Designing a minibinder for a 4'-phosphopantetheinyl transferase

A tryptophan projects from one of the target's helices, with a phenylalanine nearby and charged side chains around the edges of the site. The target is a 4'-phosphopantetheinyl transferase superfamily protein from Lachnospiraceae, possibly a single domain of it, and the binder is a 94-residue helical miniprotein. Every structure and binding outcome here is computed, not measured.

Target sequence: MIKILITQAGTGWSGLTKTEQAKWLSAAGKELLAQGISQWFGVRWDCKEEKNRELATERNAWGKPFLVCHPEIHFNISHSGCLAACGFGDEPLGLDIQQCAAADYFRMADRFYTEADRELLRRTEETDRQKAFYQIWTKEESYAKWLGTALPNSIGKEKKEGFCRWFEPMPGYQGAVWTGKQEEIEIQWV

Starting binder: SDDEDEEEARRIIDILILRAAMGGKMSDMDRAALEELLARRIGAERARRFVERFEDASIAQPTDVLFRLADDLERHGGIAPETLDDLRDFLRSQ

In silico complex, binder last:
């Protein structure tokens, strides 16, 4: 079972600069991590402490963050648009959420996607093409995150292992989770 | 080798284009990979500052700042202008 917490920015969002928005999302992701390890894994800490060891993260040799005190709790954070998300599991996972936006989908696909995925976009009706493009994108991102590698190392290449599950966090967004075994996902909005 | 150096430069530019295209924060793995690759060319401190500035500019979307960062990378990073032209061409198309 993969468990996902998602939160949406509040009503003051549009008054923030883009830099302030990004900082809010980063902080929200860390808050979701803290909530999930408490809620689903029973981790406890003194919330009055300025620095809390139970919440401390470091990055492994590939740059993927892990909990120093709880490396058996696998997590992955993603944020885009006005949403932040954190996924949790007993084994490594890759999580990506992405706000959909207008783009030159064929130019991007021609540069970065597999031939099969480029053909999929060509076959897709124009009104669905944005959704299809971002489903492929979130697949590529979640796979790279699951592997623990930079996206350019894996994008456009055959994926020989693992499983991808797609979800739609809300209209105008796409999400994907990559795992080493087939798993159900559970989403909780907070 | 020269082939490995060129491949490394390509990977740097591909990461930069991907993140500029998506207008968002880099994944932790993309950030770490980019910093490591750049550190071999411009040193760890310059690499950290470049990646931070590039990420900030990609989020805030001031295209002229991204062009100036590409110019800085040309001056200090030993990446051929032809290779950097892919990034510049992408930025112009936005």
């Amino acid at each position: 079972m993969i468990k996902i917490l998602i939160t949406q920015a509040g009503t003051g969002w549009s008054g923030l600069t883009k830099t302030e928005q990004a900082k809010w999302l980063s902080a929200a992701g860390k808050e979701l991590l803290a909530q999930g390890i408490s809620q689903w894994f029973g981790v406890r800490w003194d919330c009055k402490e300025e620095k809390n060891r139970e919440l401390a993260t470091e990055r492994n040799a590939w740059g993927k963050p892990f909990l120093v005190c709880h490396p058996e709790i696998h997590f992955n954070i993603s944020h885009s648009g006005c949403l932040a998300a954190c996924g949790f599991g007993d084994e490594p996972l890759g999580l990506d959420i992405q706000q959909c936006a207008a783009a030159d989908y064929f130019r991007m696909a021609d540069r970065f996607y597999t031939e099969a995925d480029r053909e999929l976009l060509r076959r897709t009706e124009e009104t669905d093409r944005q959704k299809a493009f971002y489903q492929i994108w979130t697949k590529e991102e979640s796979y790279a995150k699951w592997l623990g590698t930079a996206l350019p190392n894996s994008i456009g290449k055959e994926k020989k292992e693992g499983f991808c599950r797609w979800f739609e966090p809300m209209p105008g967004y796409q999400g994907a989770v990559w795992t080493g075994k087939q798993e159900e996902i559970e989403i909780q909005w907070v | 080798s020269d082939d490995e150096d060129e491949e490394e430069a390509r990977r740097i530019i591909d990461i930069l284009i991907l993140r500029a295209a998506m207008g968002g924060k880099m994944s932790d793995m993309d950030r770490a990979a980019l910093e490591e690759l750049l550190a071999r060319r411009i040193g760890a401190e310059r690499a950290r500052r470049f990646v931070e500035r590039f990420e900030d500019a990609s989020i805030a979307q001031p295209t002229d700042v991204l062009f100036r960062l590409a110019d800085d990378l040309e001056r200090h990073g030993g990446i051929a202008p032809e290779t950097l032209d892919d990034l510049r061409d992408f930025l112009r198309s936005q």

All edits are to the binder. Each round is compared with the current lead, which at first is the starting design.

Round 1. Q: Is D14S+A21D+D30E predicted to harm or help the complex? A: To harm it greatly, so the lead stands. In the lead, binder Asp14 forms a salt bridge with target Arg111, Ala21 rests on target Met108, and Asp30 hydrogen-bonds to the backbone of target Leu151. The variant has no reliable placement on the target, and the blame cannot be divided among its edits.

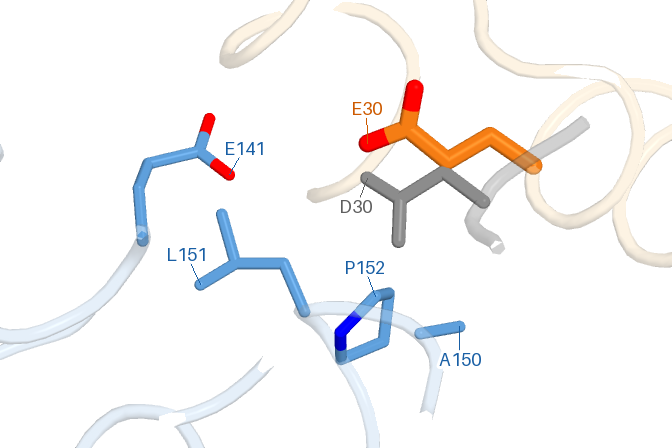
D30E, with the old side chain gray, the new one orange, and target Glu141, Ala150, Leu151 and Pro152 blue. Each close-up shows one of several predicted models, with close polar atoms joined by dashes; only those that persist from model to model count as bonds in the text.

Round 2. Q: How is the D14F variant expected to bind, compared with the current lead? A: More weakly, and it is dropped. On helix 1, the binder trades its salt bridge to target Arg111 for a ring against target Phe112, Pro152 and Ile155. Binder Ile17 also loses touch with Phe112. With these neighbors, the new packing apparently does not repay the losses.

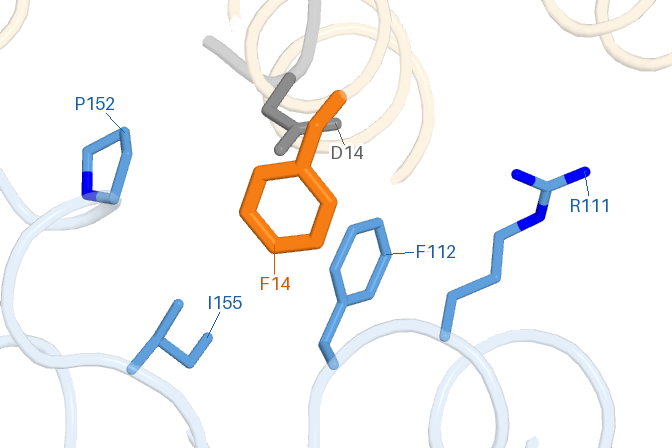
D14F with target Arg111, Phe112, Pro152 and Ile155.

Round 3. Q: Should L18Y+D86A be carried forward? A: No; it is predicted to undermine binding. Binder Leu18 sits among target Phe112, Trp137, Leu151 and Pro152, and tyrosine keeps all of these except Pro152. On helix 5, Ala86 gives up a salt bridge to target Arg111. Either the bulkier ring or the missing charge could be responsible.

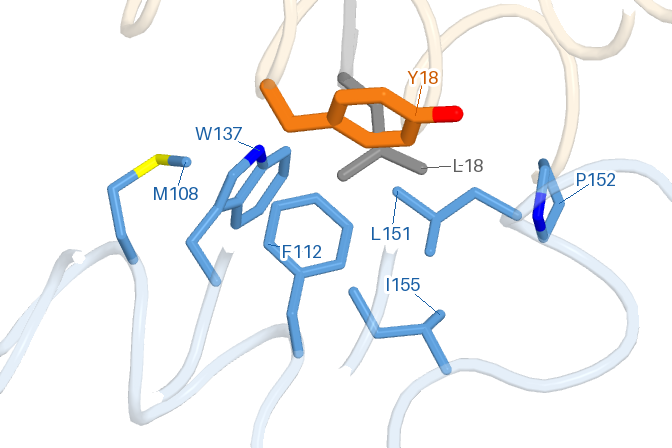
L18Y with target Phe112, Trp137, Leu151 and Pro152.

Round 4. Q: True or false: R19K+A60E is predicted to favor binding. A: True, and this variant becomes the current lead. Binder Lys19 keeps the salt bridge that arginine made with target Glu141. On helix 3, Glu60 only grazes target Lys18 and Thr19, as alanine did. Binder Asp14 gains contact with target Phe112 while Asp30 leaves target Ala150. These small shifts do not clearly explain the gain.

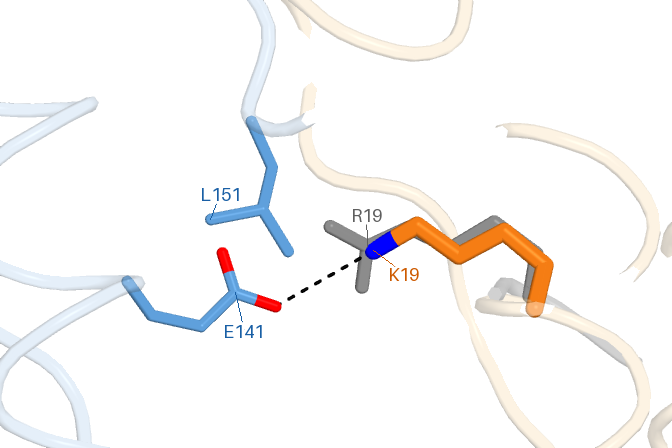
R19K with target Glu141 and Leu151.

Round 5. Q: Does the model find R11N+M22E+A32P harmful or helpful? A: Very harmful, so the lead is unchanged. Binder Met22 lies against target Tyr134 and Trp137. Glutamate there hydrogen-bonds to Trp137 but brings a negative charge close to target Glu141, whose salt bridge with binder Lys19 disappears. Repulsion is a plausible cause, though Asn11 also loses a faint contact with target Asn153, and Pro32 may strain helix 2.

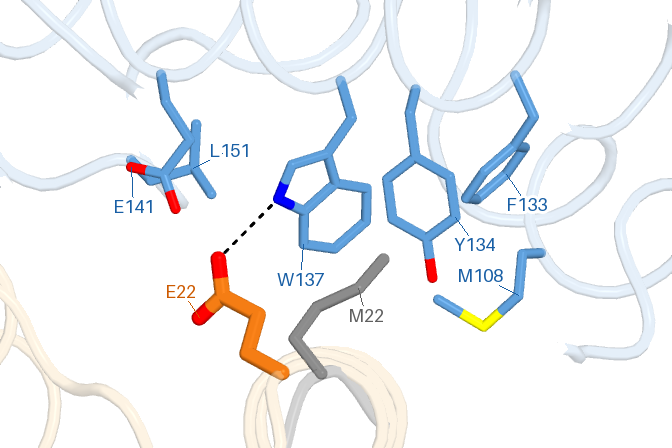
M22E with target Tyr134, Trp137 and Glu141.

Round 6. Q: How does the predicted binding of D14V+D28W+M29H compare with the current lead's? A: It is far weaker, and the variant is set aside. In the lead, binder Asp28 pairs with target Arg59, while Met29 nestles among target Gly63, Lys64, Lys145, Gly148 and Thr149. Rigid rings may fit poorly here, and Val14 cannot pair with target Arg111. No dependable bound structure emerges to test these ideas.

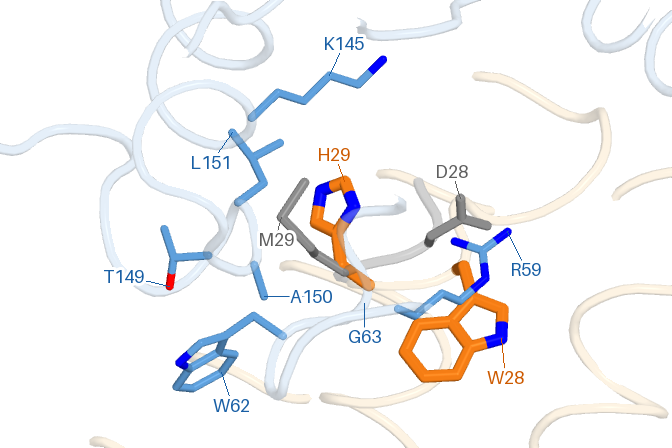
M29H and D28W with target Arg59, Trp62, Gly63, Lys145 and Thr149.

Round 7. Q: Does I13M+D30N belong in the next design? A: No; binding is expected to suffer. Binder residue 13 only brushes target Arg111 either way. Asn30 keeps the hydrogen bond to the backbone of target Leu151 and removes a like charge near target Glu141, which sounds attractive. Yet binder Lys19 loses its bridge to Glu141, and Asp28 slips off target Pro65. Relieving an apparent repulsion does not guarantee a gain.

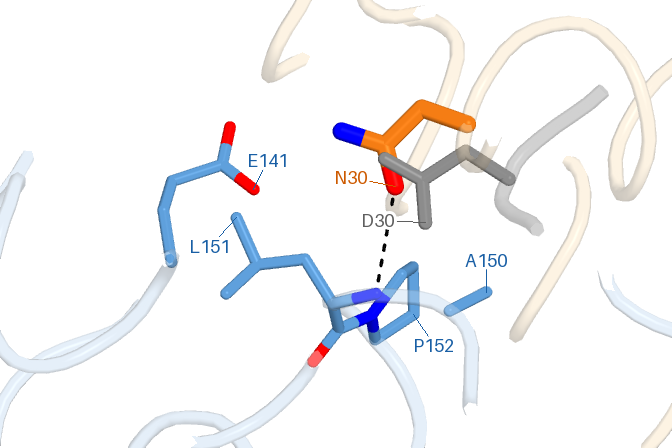
D30N with target Glu141, Ala150, Leu151 and Pro152.

Round 8. Q: True or false: in the model, D14W favors binding. A: False; it is predicted to disfavor it, and the lead stays. Binder Trp14 lies against target Arg111 and Phe112 but cannot make aspartate's salt bridge, and Ala21 parts from target Met108. As in round 2, a ring placed here on its own seems a poor exchange.

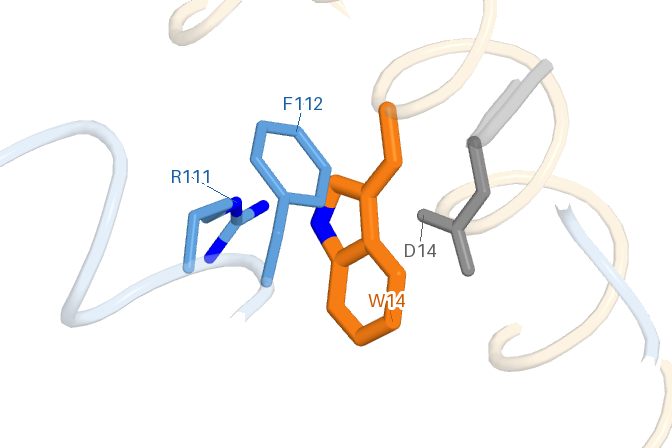
D14W with target Arg111 and Phe112.

Round 9. Q: Is D14N+D30L+D89I expected to help or harm the complex? A: To harm it severely, and it is discarded. Binder Asn14 lacks the charge that paired with target Arg111, and the side chain of Leu30 cannot hydrogen-bond as aspartate can. Asp89 had been only on the fringe of target Arg107. The model cannot place this variant with confidence, so the cause stays uncertain.

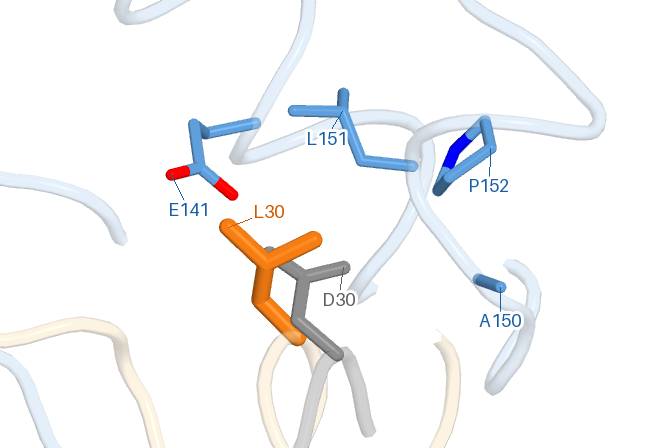
D30L with target Glu141, Ala150, Leu151 and Pro152.

Round 10. Q: How should D28L+D86Q+S93Q bind relative to the current lead, according to the model? A: More weakly, so the lead holds. Binder Leu28 still touches target Arg59 and Pro65, but without a salt bridge. Gln86 reduces the bridge with target Arg111 to a hydrogen bond, and Gln93 gains a hydrogen bond to target Arg107. Neutral contacts seem to be weak substitutes for charge pairs with these arginines.

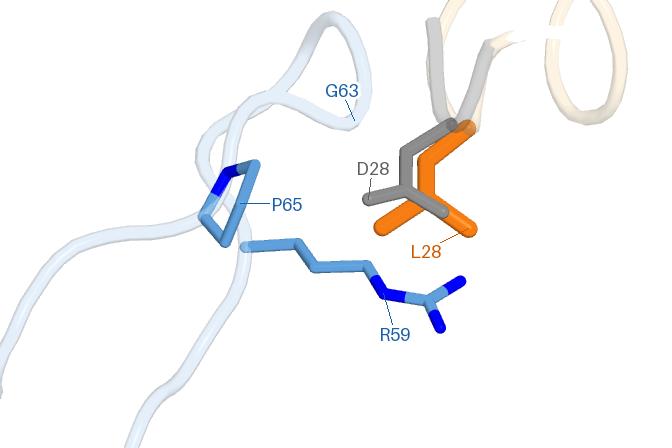
D28L with target Arg59, Gly63 and Pro65.

Round 11. Q: Should D14F+I15F+L18V be kept? A: Yes; it is predicted to boost binding and becomes the current lead. Binder Phe14 gives up the bridge to target Arg111 and meets target Phe112, Pro152 and Ile155. Phe15 adds target Ala150 to isoleucine's contact with Pro152. The smaller Val18 releases target Trp137 but keeps Phe112, Leu151 and Pro152. Since D14F alone fared worse in round 2, context seems to matter: valine may make room for the rings, though no variant isolates that effect.

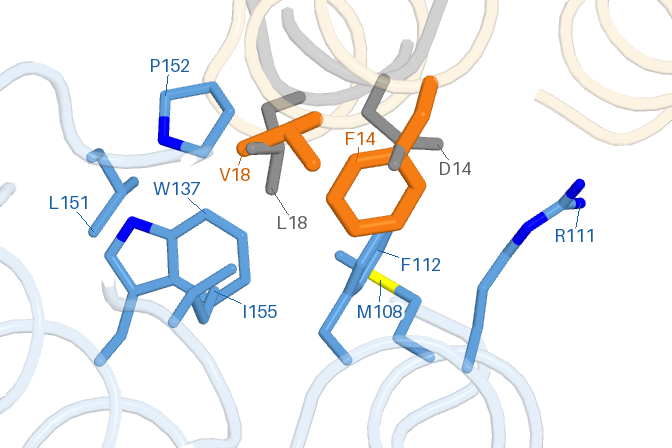
L18V and D14F with target Arg111, Phe112, Trp137, Leu151, Pro152 and Ile155.

Round 12. Q: True or false: D30E is expected to favor binding. A: False; it is predicted to disfavor it strongly, and it is dropped. Binder Asp30 touches target Ala150 and hydrogen-bonds to the backbone of target Leu151, close to target Glu141. With the same charge on a side chain one carbon longer, no credible bound arrangement remains. This spot probably demands a precise reach, and this edit could by itself account for round 1.

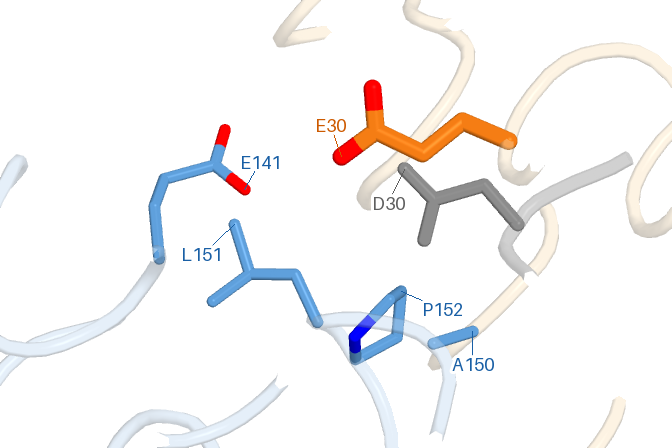
D30E with target Glu141, Ala150, Leu151 and Pro152.

Round 13. Q: Is the computed effect of F15I+M29K+F54Y harmful or helpful? A: Very harmful, and the lead remains. The binder shifts on the target. Ile15 loses phenylalanine's hold on target Ala150 and Pro152, and Lys29 loses methionine's whole niche. A positive charge may be unwelcome beside target Lys64 and Lys145, although the edits are not separated. Binder residue 54, on helix 3, has no lasting target contact in either form.

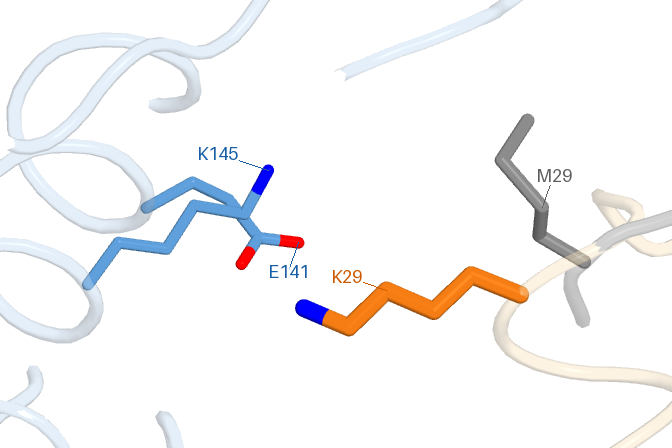
M29K with target Glu141 and Lys145, the old binder overlaid on the new pose.

Round 14. Q: What binding is predicted for A21S+F90R, next to the current lead? A: Weaker binding, so it is not kept. Binder Ser21 touches target Phe112 just as alanine does. On helix 5, Phe90 had no stable contact, whereas Arg90 puts a positive charge near target Arg111, which loses its contacts with binder Ile17 and Asp86. Repulsion may be responsible, but a polar serine against an aromatic ring could also contribute.

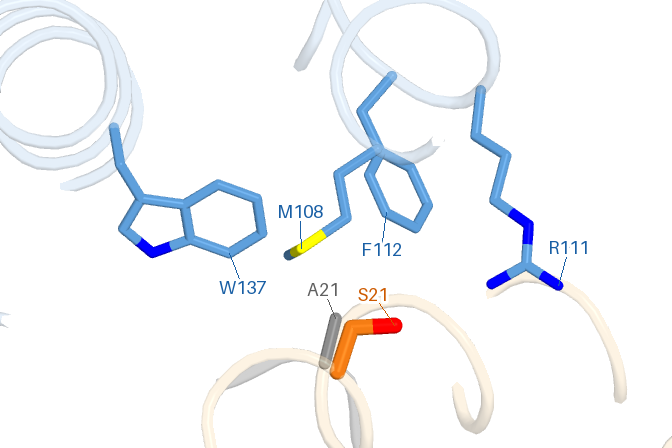
A21S with target Met108, Arg111, Phe112 and Trp137.

Round 15. Q: Should V18W go forward? A: No; the model suggests it undermines binding. Binder Trp18 keeps target Phe112 and reaches target Met108, but abandons target Leu151 and Pro152. Nearby, binder Phe15 loses target Ala150 and Ala21 loses Phe112. A large ring appears to crowd this part of helix 1, which also fits the tyrosine in round 3.

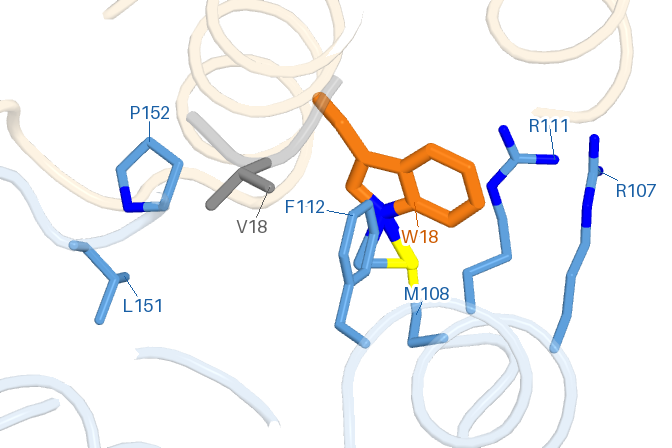
V18W with target Met108, Phe112, Leu151 and Pro152.

Round 16. Q: True or false: D71A is predicted to favor binding. A: True, and it gives the new current lead. Binder residue 71, on helix 4, makes no sustained target contact before or after. Helix 1 nevertheless resettles: binder Arg11 and Ile12 engage target Pro152, Phe14 leaves Pro152 and Ile155, and Arg10 approaches the like-charged target Arg111. Alanine may stabilize its own helix, but the contacts do not explain the gain.

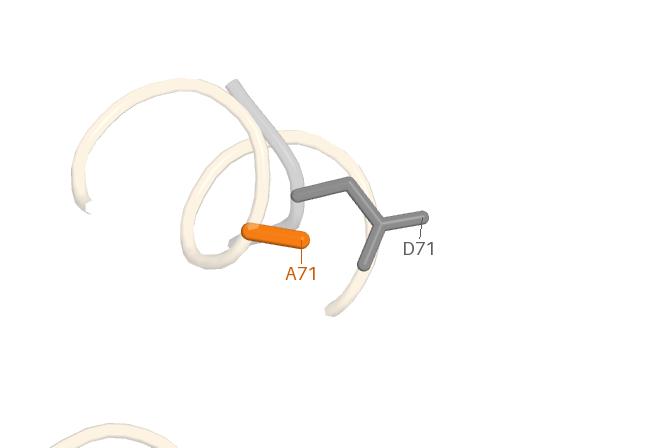
D71A, with no target residue near enough to be drawn.

Round 17. Q: Would L16F+D30E+I59P be harmful or helpful, going by the prediction? A: Severely harmful, so the lead is retained. In the lead, binder Leu16 rests on target Pro152, Ile59 on target Lys18 and Ala22, and Asp30 bonds to the backbone of target Leu151. The variant finds no convincing placement. D30E was enough to cause that in round 12, so little can be learned about the other edits.

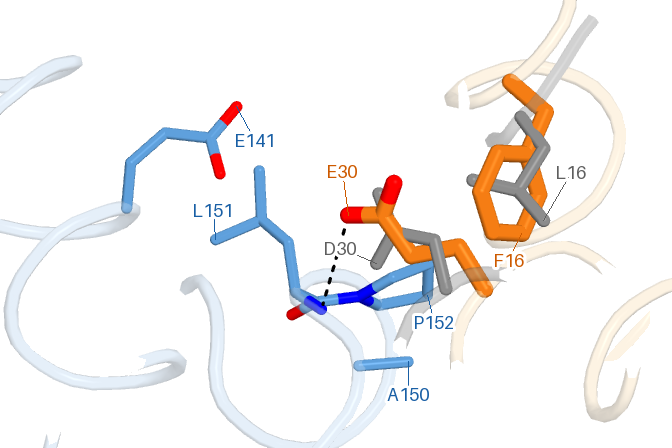
D30E and L16F with target Glu141, Ala150, Leu151 and Pro152.

Round 18. Q: How is D28P+M29K modelled to bind, compared with the current lead? A: Far more weakly, and it is not adopted. Binder Pro28 cannot form the salt bridge to target Arg59, and Lys29 again puts a charge where methionine lay between target Lys64 and Lys145. No trustworthy complex is predicted, so either edit or both may be at fault.

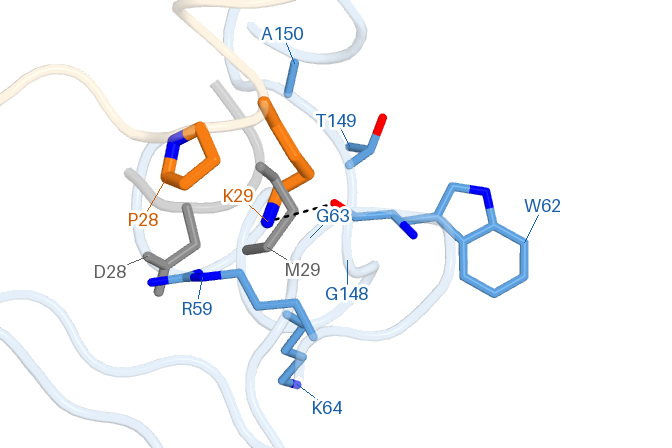
M29K and D28P with target Arg59, Gly63, Lys64, Gly148 and Thr149.

The best design overall is the lead from round 16, carrying D14F+I15F+L18V+R19K+A60E+D71A. It is predicted to bind far better than the starting design, and its interface is modelled with confidence.

Final binder: SDDEDEEEARRIIFFLIVKAAMGGKMSDMDRAALEELLARRIGAERARRFVERFEDASIEQPTDVLFRLAADLERHGGIAPETLDDLRDFLRSQ

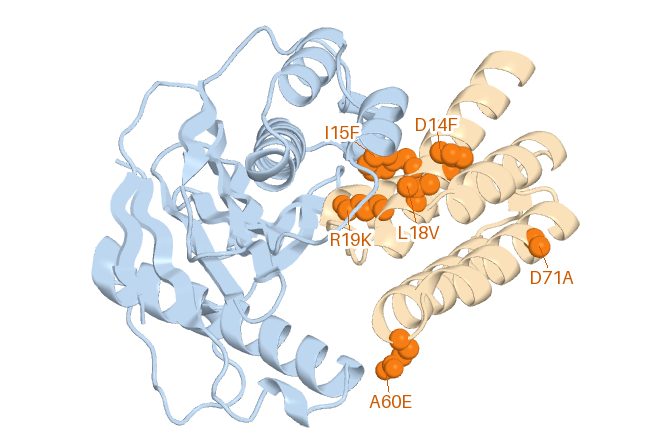
The whole final complex, with the target pale blue, the binder pale orange, and side chains that differ from the start as orange spheres.

What does this target want from a binder? The predictions favor a nonpolar face on helix 1, with large and small side chains fitted together. In the final model, binder Phe14 lies against target Arg111 and Phe112, while Phe15 reaches target Phe112, Trp137, Leu151, Pro152 and Ile155. Compact Val18 touches target Met108 and Phe112, and Met22 meets target Met108 and Phe133.

On helix 2, the predictions favor keeping a short aspartate at binder position 30 for the backbone of target Leu151. They also favor flexible, uncharged Met29 beside target Gly63, Lys64, Lys145, Gly148 and Thr149, although it was only ever changed alongside other residues. Opposite charges complete the interface: binder Lys19 with target Glu141, Asp28 with target Arg59, and Asp86 with target Arg111.

The predictions argue against lengthening binder Asp30, putting a large ring at 18, or adding a ring at 14 without adjusting its neighbors. With less certainty, because the edits came in groups, they also discourage an acid at 22, a positive charge at 29 or 90, and removing the charge at 28 or 86.